# Fitting a Minibinder to the Alanine-Rich Face of an Endolysin

The starting design was a 75-residue helical minibinder that lay with its third and fourth helices against the N-terminal region of an endolysin.

Target sequence: MGNRAKLSAAMLALMAAGASAPTLMDQFLDEKEGNSLTAYRDGSQGIWTICRGATRIDGKPVTQGMKLTKAKCDQVNAIERDKALAWVDRNIHVPLTPPQKVGIASFCPYNIGPGKCFPSTFYQRINAGDRKGACEAIRWWIKDGGKDCRVRSNNCYGQVTRRDQESALTCWGIDQ

Starting binder sequence: MSDEEVKKIFAKALKKGIKDEKERKKLEKIFDIEELKEVLKIFSKFLKKNGIKNSPERIEKAFIKFLELVLENRQ

Modelled complex:
Amino acid sequence: MGNRAKLSAAMLALMAAGASAPTLMDQFLDEKEGNSLTAYRDGSQGIWTICRGATRIDGKPVTQGMKLTKAKCDQVNAIERDKALAWVDRNIHVPLTPPQKVGIASFCPYNIGPGKCFPSTFYQRINAGDRKGACEAIRWWIKDGGKDCRVRSNNCYGQVTRRDQESALTCWGIDQ
Amino acid sequence: MSDEEVKKIFAKALKKGIKDEKERKKLEKIFDIEELKEVLKIFSKFLKKNGIKNSPERIEKAFIKFLELVLENRQ
Repeated sequence: MGNRAKLSAAMLALMAAGASAPTLMDQFLDEKEGNSLTAYRDGSQGIWTICRGATRIDGKPVTQGMKLTKAKCDQVNAIERDKALAWVDRNIHVPLTPPQKVGIASFCPYNIGPGKCFPSTFYQRINAGDRKGACEAIRWWIKDGGKDCRVRSNNCYGQVTRRDQESALTCWGIDQ
Repeated sequence: MSDEEVKKIFAKALKKGIKDEKERKKLEKIFDIEELKEVLKIFSKFLKKNGIKNSPERIEKAFIKFLELVLENRQ
């Protein structure tokens, strides 16, 4: 379990330095979503995307060749980051450290979405104070289009890694 | 920061912060010099961005904590 939950050296360094939840969230989401100043597509049929996964900028679809400044992408990314962190502050009723906020914010509102999170076993367990059980429930979310991402030939093992890392963050330091 | 300075900081942090010899040996094998330089750059950049005095003592304390987290993350 621990070997699959390896956080990056950059994440661990920021955590050791006492970085705030927004700072940790930026690092983690850059690792998981990418962050590009120039529009890109995931595959030949993917939607044009920029920054940390934005498909619309100022209400307009991202198009081929779009390029933004770092300041503009930072602004766009901060809006979505802060929405996710604010969701956690409003909806998770147990005390959380910055790493724990990031694990939950990435998993629940940012990645699977509030609509899937509210009825989940994770949500029930975390708000009941069952932190270990909540972190285990995060790791169950490993399907992509109905396919089990633990099966290497399904080409989505990165989702298993992401859930393990979100679980590790969410329960960071509770045994200490 | 020179390779020699980085090696000295790492060696001192291991001796001061990681008491178990087996754990120190494991940590010595995990990182190459370039990874250690990147970690120290993160500490310096973070401290500077937040207006915190970038002292050798604060860097060492952060580095020891980082090594502890690496062990915790790897079990």

Every structure and binding effect described here came from computer prediction rather than measurement.

Binder residues I42, F43 and F46 in helix 3, with K65, F66 and L69 in helix 4, covered a hydrophobic target surface running from A9 to A19. Near the binder's end, N73 hydrogen-bonded to the target backbone, and E72 to target Q176. Each candidate was made from the best design so far, the current lead.

## Candidate 1

The mutations were V39->I, F43->L, F66->L and E72->Y. V39 had grazed target A9 and A13, F43 had covered A13 and A17, F66 had covered A9, L12 and A13, and E72 had bonded to Q176.

Benchmarked against the current lead, this candidate ranked far lower for predicted binding. No reliable binding position emerged. Losing both rings around target A13 may have hollowed the interface, but no mutation could be blamed individually.

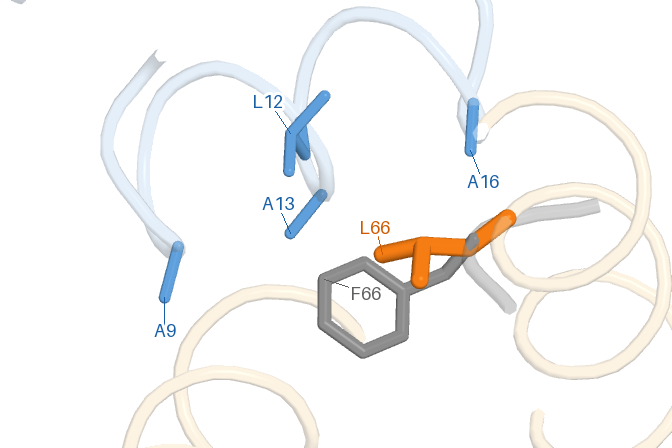
F66->L beside target A9, L12, A13 and A16, with the old side chain gray, the new one orange and target residues blue. Here and below, any dashes link polar atoms that lie close in one sampled model; the description keeps to bonds found in a majority of the models.

## Candidate 2

F46->Y was paired with N73->E. F46 had rested on target A17 and A19. N73 had bonded to the backbone of target A5 and L7 and touched K6, L7, L12 and W172.

Relative to the current lead, the modelled interaction was neither stronger nor weaker. Y46 additionally reached target L14 and T23, while E73 kept the L7 bond but lost A5 and L12. Gain and loss may have cancelled.

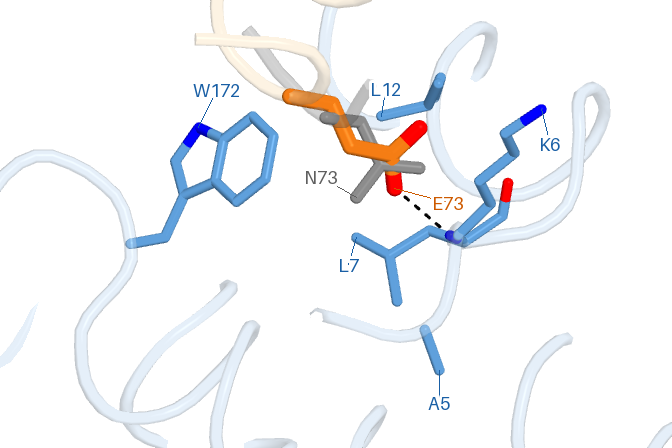
N73->E with target A5, K6, L7, L12 and W172.

## Candidate 3

This candidate combined I42->E, F43->W, K65->F and R74->K. I42 had contacted target A10, A13 and L14, F43 had met A13 and A17, and K65 had lain against A16. R74 had sat near the likewise positive target K6.

With these mutations, predicted affinity dropped sharply, and the binder could not be placed with confidence. Burying glutamate against nonpolar residues is costly and offered one plausible cause, as did crowding by tryptophan.

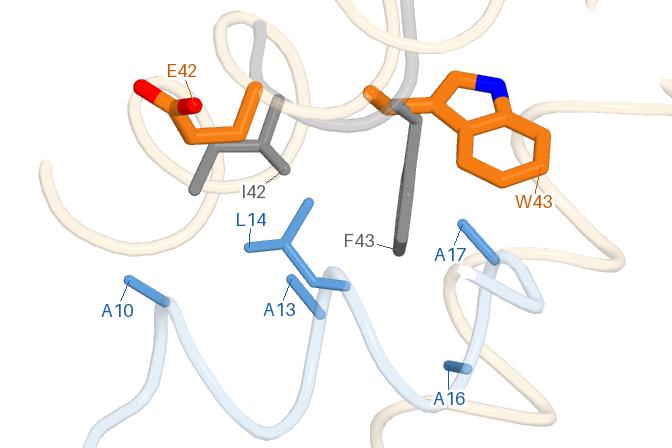
F43->W and I42->E, laid onto the earlier design's pose, with target A10, A13, L14, A16 and A17.

## Candidate 4

F43->L shortened the side chain over target A13 and A17, and N73->L replaced the amide bonded to the backbone of target A5 and L7.

The computed verdict was reduced binding. L43 touched only A13, and L73 only L12 and W172. Binder F46 gained target L14, but I42 lost A13. Leucine's side chain cannot hydrogen-bond, so the missing backbone bonds were a likely cost.

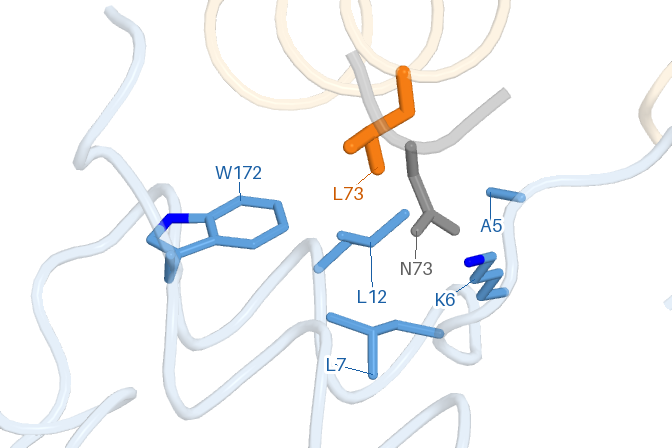
N73->L with target A5, K6, L7, L12 and W172.

## Candidate 5

F66->Y added a hydroxyl to the helix 4 ring that covered target A9, L12 and A13.

With the binder so modified, its predicted affinity rose. Y66 kept the same partners, while binder E35 newly met target A9 and V39 settled against A13. No hydroxyl bond appeared, so the benefit may have come from closer seating of helix 3. This candidate became the current lead.

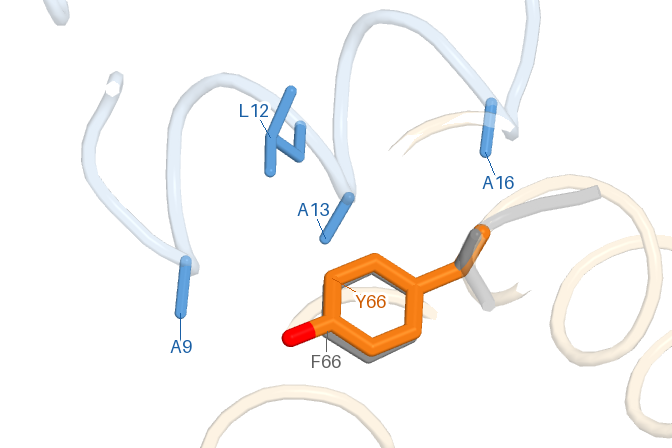
F66->Y with target A9, L12, A13 and A16.

## Candidate 6

F46->V removed the helix 3 ring lying over target A17 and A19.

The mutation was worth a look because it impaired predicted binding on its own. V46 still touched both alanines, so the contacts alone did not explain the loss. A short, branched side chain probably buried less surface, and valine also suits helices poorly.

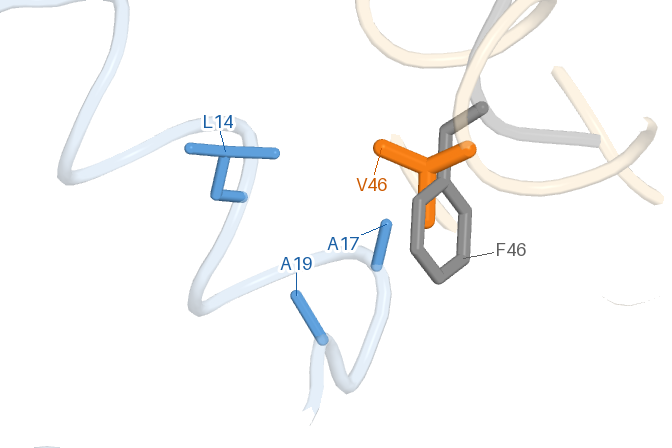
F46->V with target L14, A17 and A19.

## Candidate 7

I42->W and R74->W introduced tryptophans where I42 had met target A10, A13 and L14 and R74 had approached K6.

Against the current lead, the candidate ranked far lower for predicted binding. W42 retained only A10, and W74 touched target N3. Binder F46 gained L14, but V39 lost A13 and E72 lost W172. The large ring seemed to fit poorly at 42, and removing the charge repulsion at 74 did not rescue the pair.

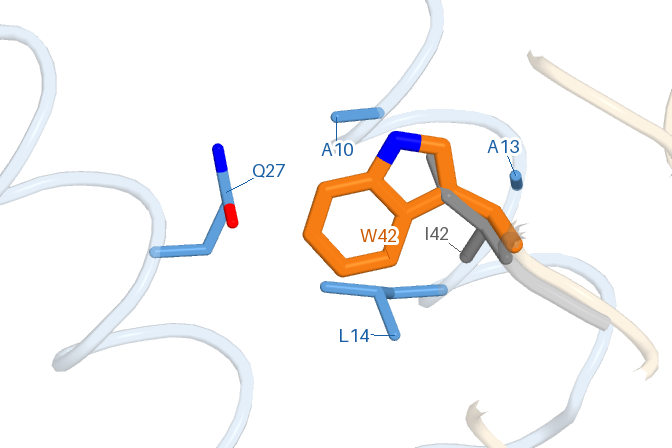
I42->W with target A10, A13, L14 and Q27.

## Candidate 8

A62->L and K65->R both lay in helix 4, where A62 had brushed target A16 and K65 had rested against it.

Together they made the modelled interaction stronger. R65 stayed against A16, and L62 lightly touched A16 and A17. The larger side chains may have covered this end of the target helix better, though the contacts changed little and neither mutation was tested alone. Both entered the current lead.

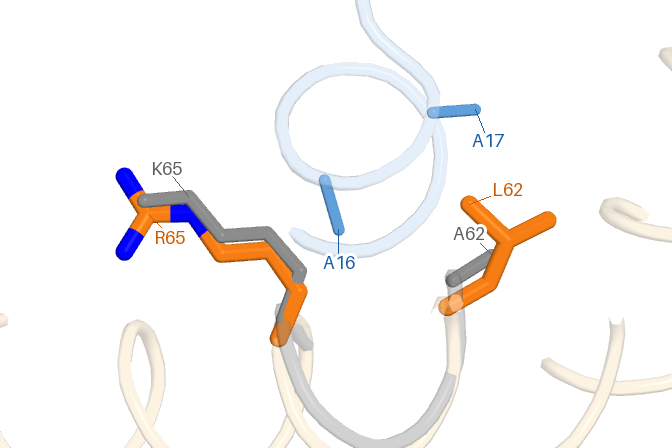
K65->R and A62->L with target A16 and A17.

## Candidate 9

The mutations were E35->N, Y66->M, L69->M and N73->A. E35 had touched target A9, Y66 had covered A9, L12 and A13, and L69 had met M15, A16 and W172. N73 had bonded to L7 amid K6, L12 and W172.

Predicted affinity fell steeply, and the binder shifted. N35 and M69 kept their partners, but M66 traded A9 for A16, and A73 retained only W172. Losing both the ring and the L7 bond probably outweighed a new bond from binder R65 to the A16 backbone.

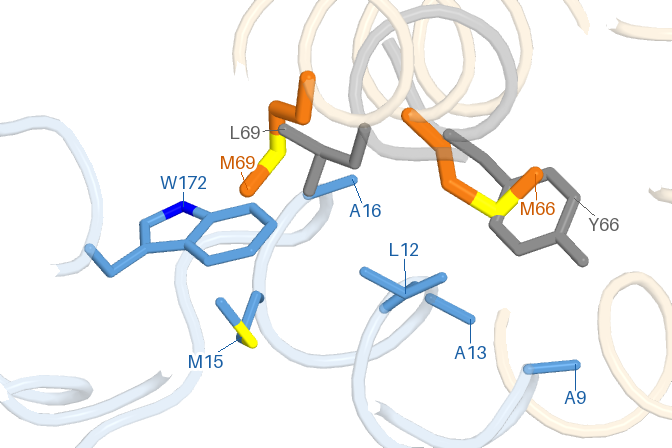
L69->M and Y66->M with target A9, L12, A13, M15, A16 and W172.

## Candidate 10

This candidate carried F43->L, F46->W, E72->I and R74->Y. F43 had touched target A13, A16 and A17, F46 had covered A17 and A19, E72 had met W172, and R74 had lain against K6.

The computed verdict was essentially unchanged binding. L43 kept only A13, while W46, I72 and Y74 retained their predecessors' partners. The ring at 43 thus appeared dispensable in this setting, and tryptophan at 46 reached nothing new.

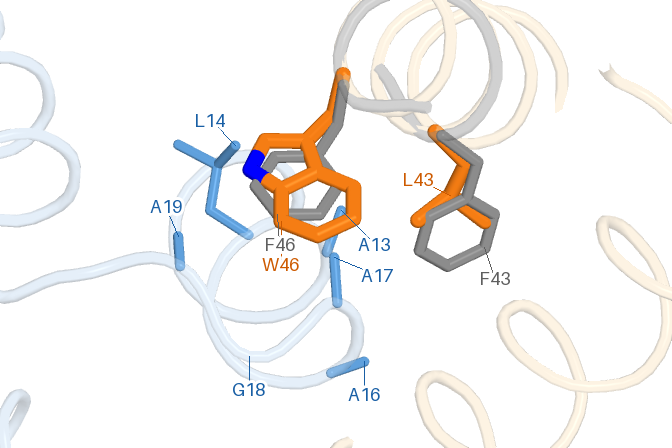
F46->W and F43->L with target A13, L14, A16, A17, G18 and A19.

## Candidate 11

V39->A and F46->Y accompanied F43->L and E72->I. V39 had rested on target A13, F43 on A13, A16 and A17, F46 on A17 and A19, and E72 on W172.

Through these mutations, predicted affinity rose. Y46 added target L14, and binder L69 gained L12. A39 merely grazed A13, L43 kept only A13, and I72 stayed against W172. Smaller side chains at 39 and 43 may have let the tyrosine settle further across the surface, although the credit belonged to the set. All four passed into the current lead.

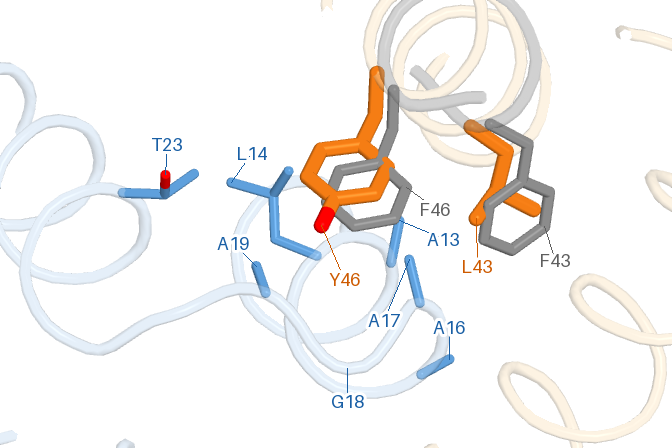
F46->Y and F43->L with target A13, L14, A16, A17, G18, A19 and T23.

## Candidate 12

The mutations were D32->S, Y46->W, V70->A and N73->F. D32, in a loop, had no lasting target contact, and V70 had skimmed target L12. Y46 had spanned L14, A17 and A19, and N73 had bonded to L7 beside K6 and L12.

This combination greatly impaired predicted binding. S32 and A70 behaved much as before, but W46 lost L14 and binder E35 lost A9. F73 spread across target N3, L7, L12, M15, A168 and W172, bonding to L7 through its own backbone. That wider reach evidently did not ensure a better overall fit.

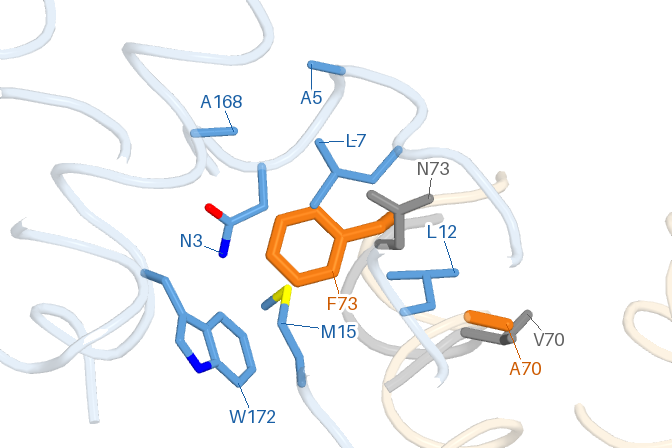
N73->F and V70->A with target N3, A5, L7, L12, M15, A168 and W172.

## Candidate 13

L62->A, R65->K and Y66->F restored starting residues, alongside N73->E. L62 had touched target A17, R65 had met A16, Y66 had covered A9, L12 and A13, and N73 had bonded to L7.

Benchmarked against the current lead, the candidate ranked far lower for predicted binding. K65 and F66 kept their partners and E73 bonded to K6 and L7, but A62 lost A17. Binder E35, L69 and I72 lost target A9, L12 and W172, respectively. Undoing earlier gains probably mattered most, since E73 had been tolerated in candidate 2.

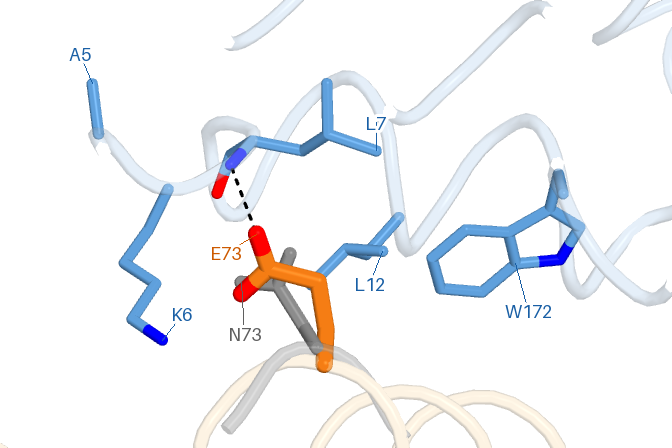
N73->E with target A5, K6, L7, L12 and W172.

## Candidate 14

L43->Q and N73->E replaced the leucine against target A13 and the asparagine that bonded to L7 beside K6 and L12.

The modelled interaction came out about as strong as the current lead's. Q43 touched A13 and bonded to its backbone, and E73 preserved the L7 bond. Binder E38 gained target A10, while positions 69 and 73 lost L12. Polar side chains seemed acceptable here when they found backbone partners.

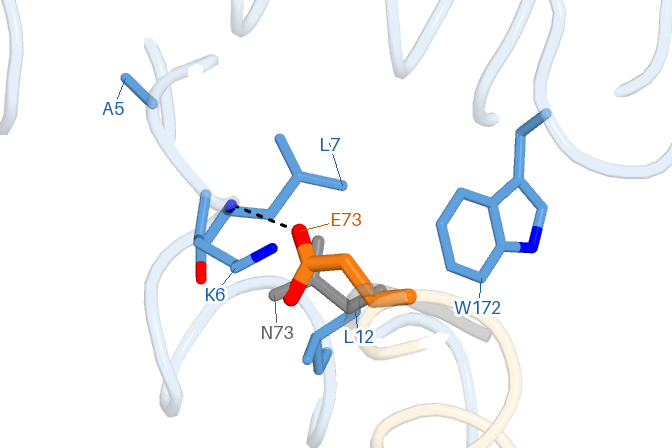
N73->E beside target A5, K6, L7, L12 and W172.

## Candidate 15

A39->I enlarged the residue grazing target A13, and Y46->F removed the hydroxyl from the ring spanning L14, A17 and A19.

Predicted affinity dropped sharply. I39 met A9 and A13, and binder N73 gained W172, but F46 lost L14, E35 lost A9 and L69 lost L12. Isoleucine may have propped the helices apart while phenylalanine gave up reach, though the two effects could not be separated.

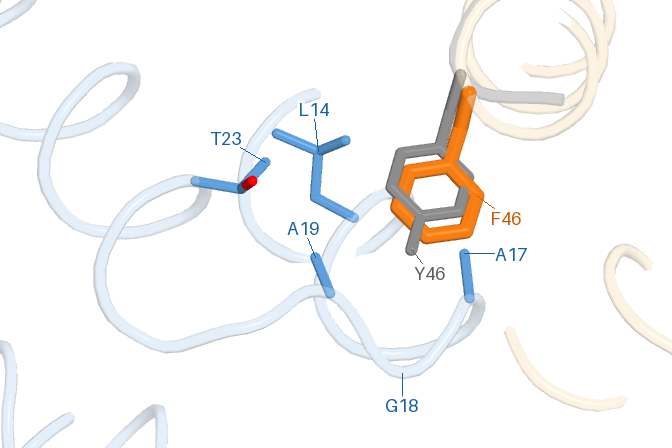
Y46->F with target L14, A17, G18, A19 and T23.

## Candidate 16

Y46->L came with N73->I, R74->Q and Q75->I. Y46 had covered target L14, A17 and A19, N73 had bonded to L7, R74 had neighboured K6, and terminal Q75 had brushed G2, N3 and Q176.

The computed verdict was greatly reduced binding, with no dependable arrangement of the complex. Removing both the ring at 46 and the polar group at 73 plausibly loosened both ends of the interface.

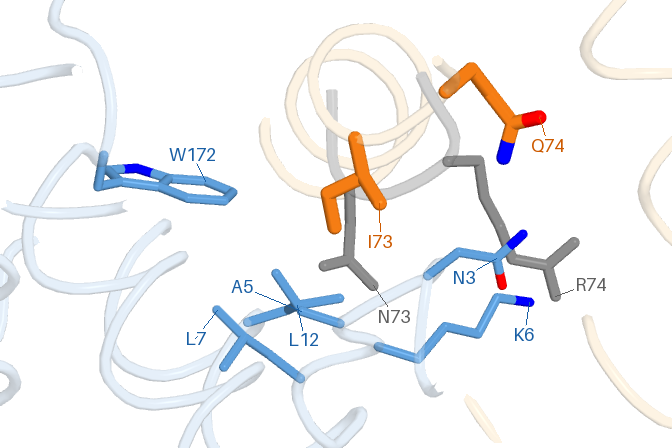
N73->I and R74->Q with target N3, A5, K6, L7, L12 and W172.

## Candidate 17

A39->F and N73->I replaced the small residue near target A13 and the amide bonded to the L7 backbone.

Predicted affinity fell steeply, and the binder's placement was again uncertain. Crowding at 39 and a lost hydrogen bond at 73 were both consistent with earlier candidates, and either could have been responsible.

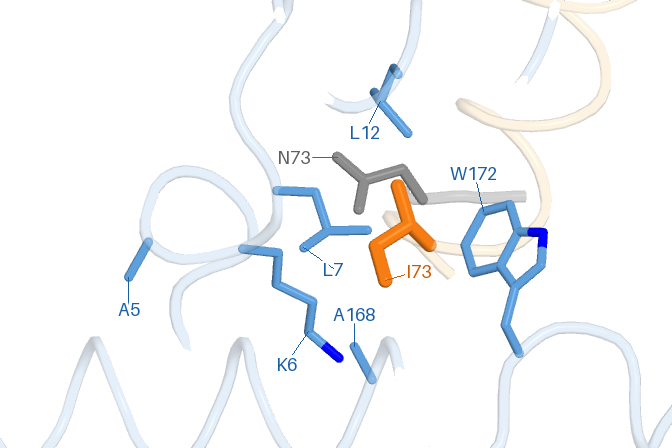
N73->I with target A5, K6, L7, L12, A168 and W172.

## Candidate 18

P56->Q changed a helix 4 residue that had no persistent contact with the target.

The mutation left predicted binding about where it was. Q56 also stayed clear of the target, which probably explained the indifference, and the current lead was retained.

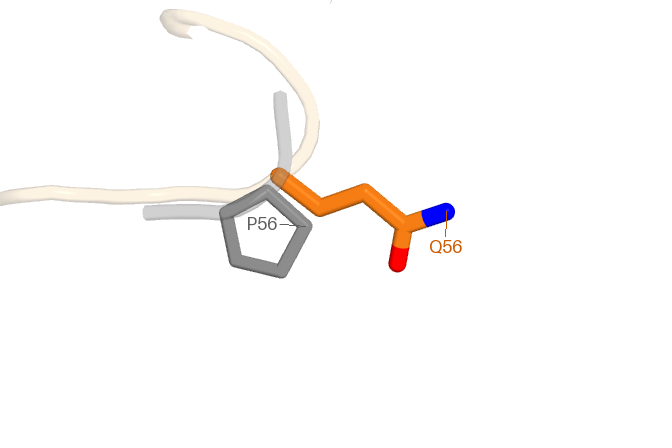
P56->Q, with no target residue close enough to be drawn.

## The final design and what the target favored

Candidate 11 was the best design, with a confidently modelled interface and far better predicted binding than the start. It carried V39->A, F43->L, F46->Y, A62->L, K65->R, F66->Y and E72->I.

Final binder sequence: MSDEEVKKIFAKALKKGIKDEKERKKLEKIFDIEELKEALKILSKYLKKNGIKNSPERIEKLFIRYLELVLINRQ

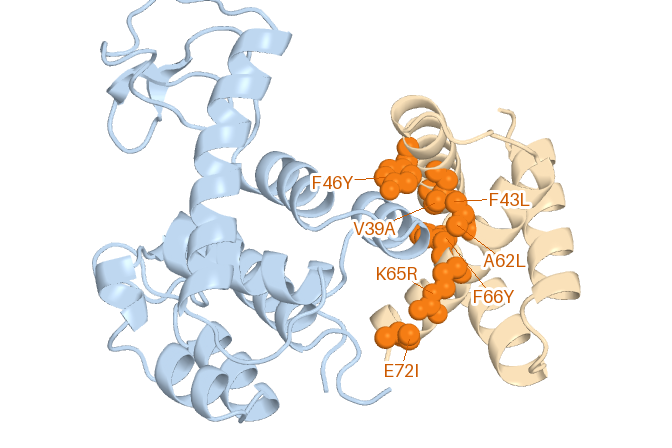
The final complex, with the target pale blue, the binder pale orange and side chains that differ from the start as orange spheres.

The predictions favored close, largely nonpolar coverage of the target's alanine-rich helix. Binder Y66 over target A9, L12 and A13 was the only gain isolated by a single mutation. Position 46 favored an aromatic ring, with tyrosine reaching target L14 as well as A17 and A19. The best design kept binder I42 against A10, A13 and L14, and L69 against L12, M15, A16 and W172. Binder L62 and R65 helped as a pair near A16 and A17, and I72 rested on W172.

Position 73 favored a polar side chain able to bond to the target's L7 backbone, with asparagine retained and glutamate sometimes tolerated. Position 43 accepted leucine or glutamine in suitable combinations. The predictions argued against valine at 46 and, on evidence from combined mutations only, against bulk at 39, charge or a large ring at 42, loss of the ring at 66, and nonpolar replacements at 73.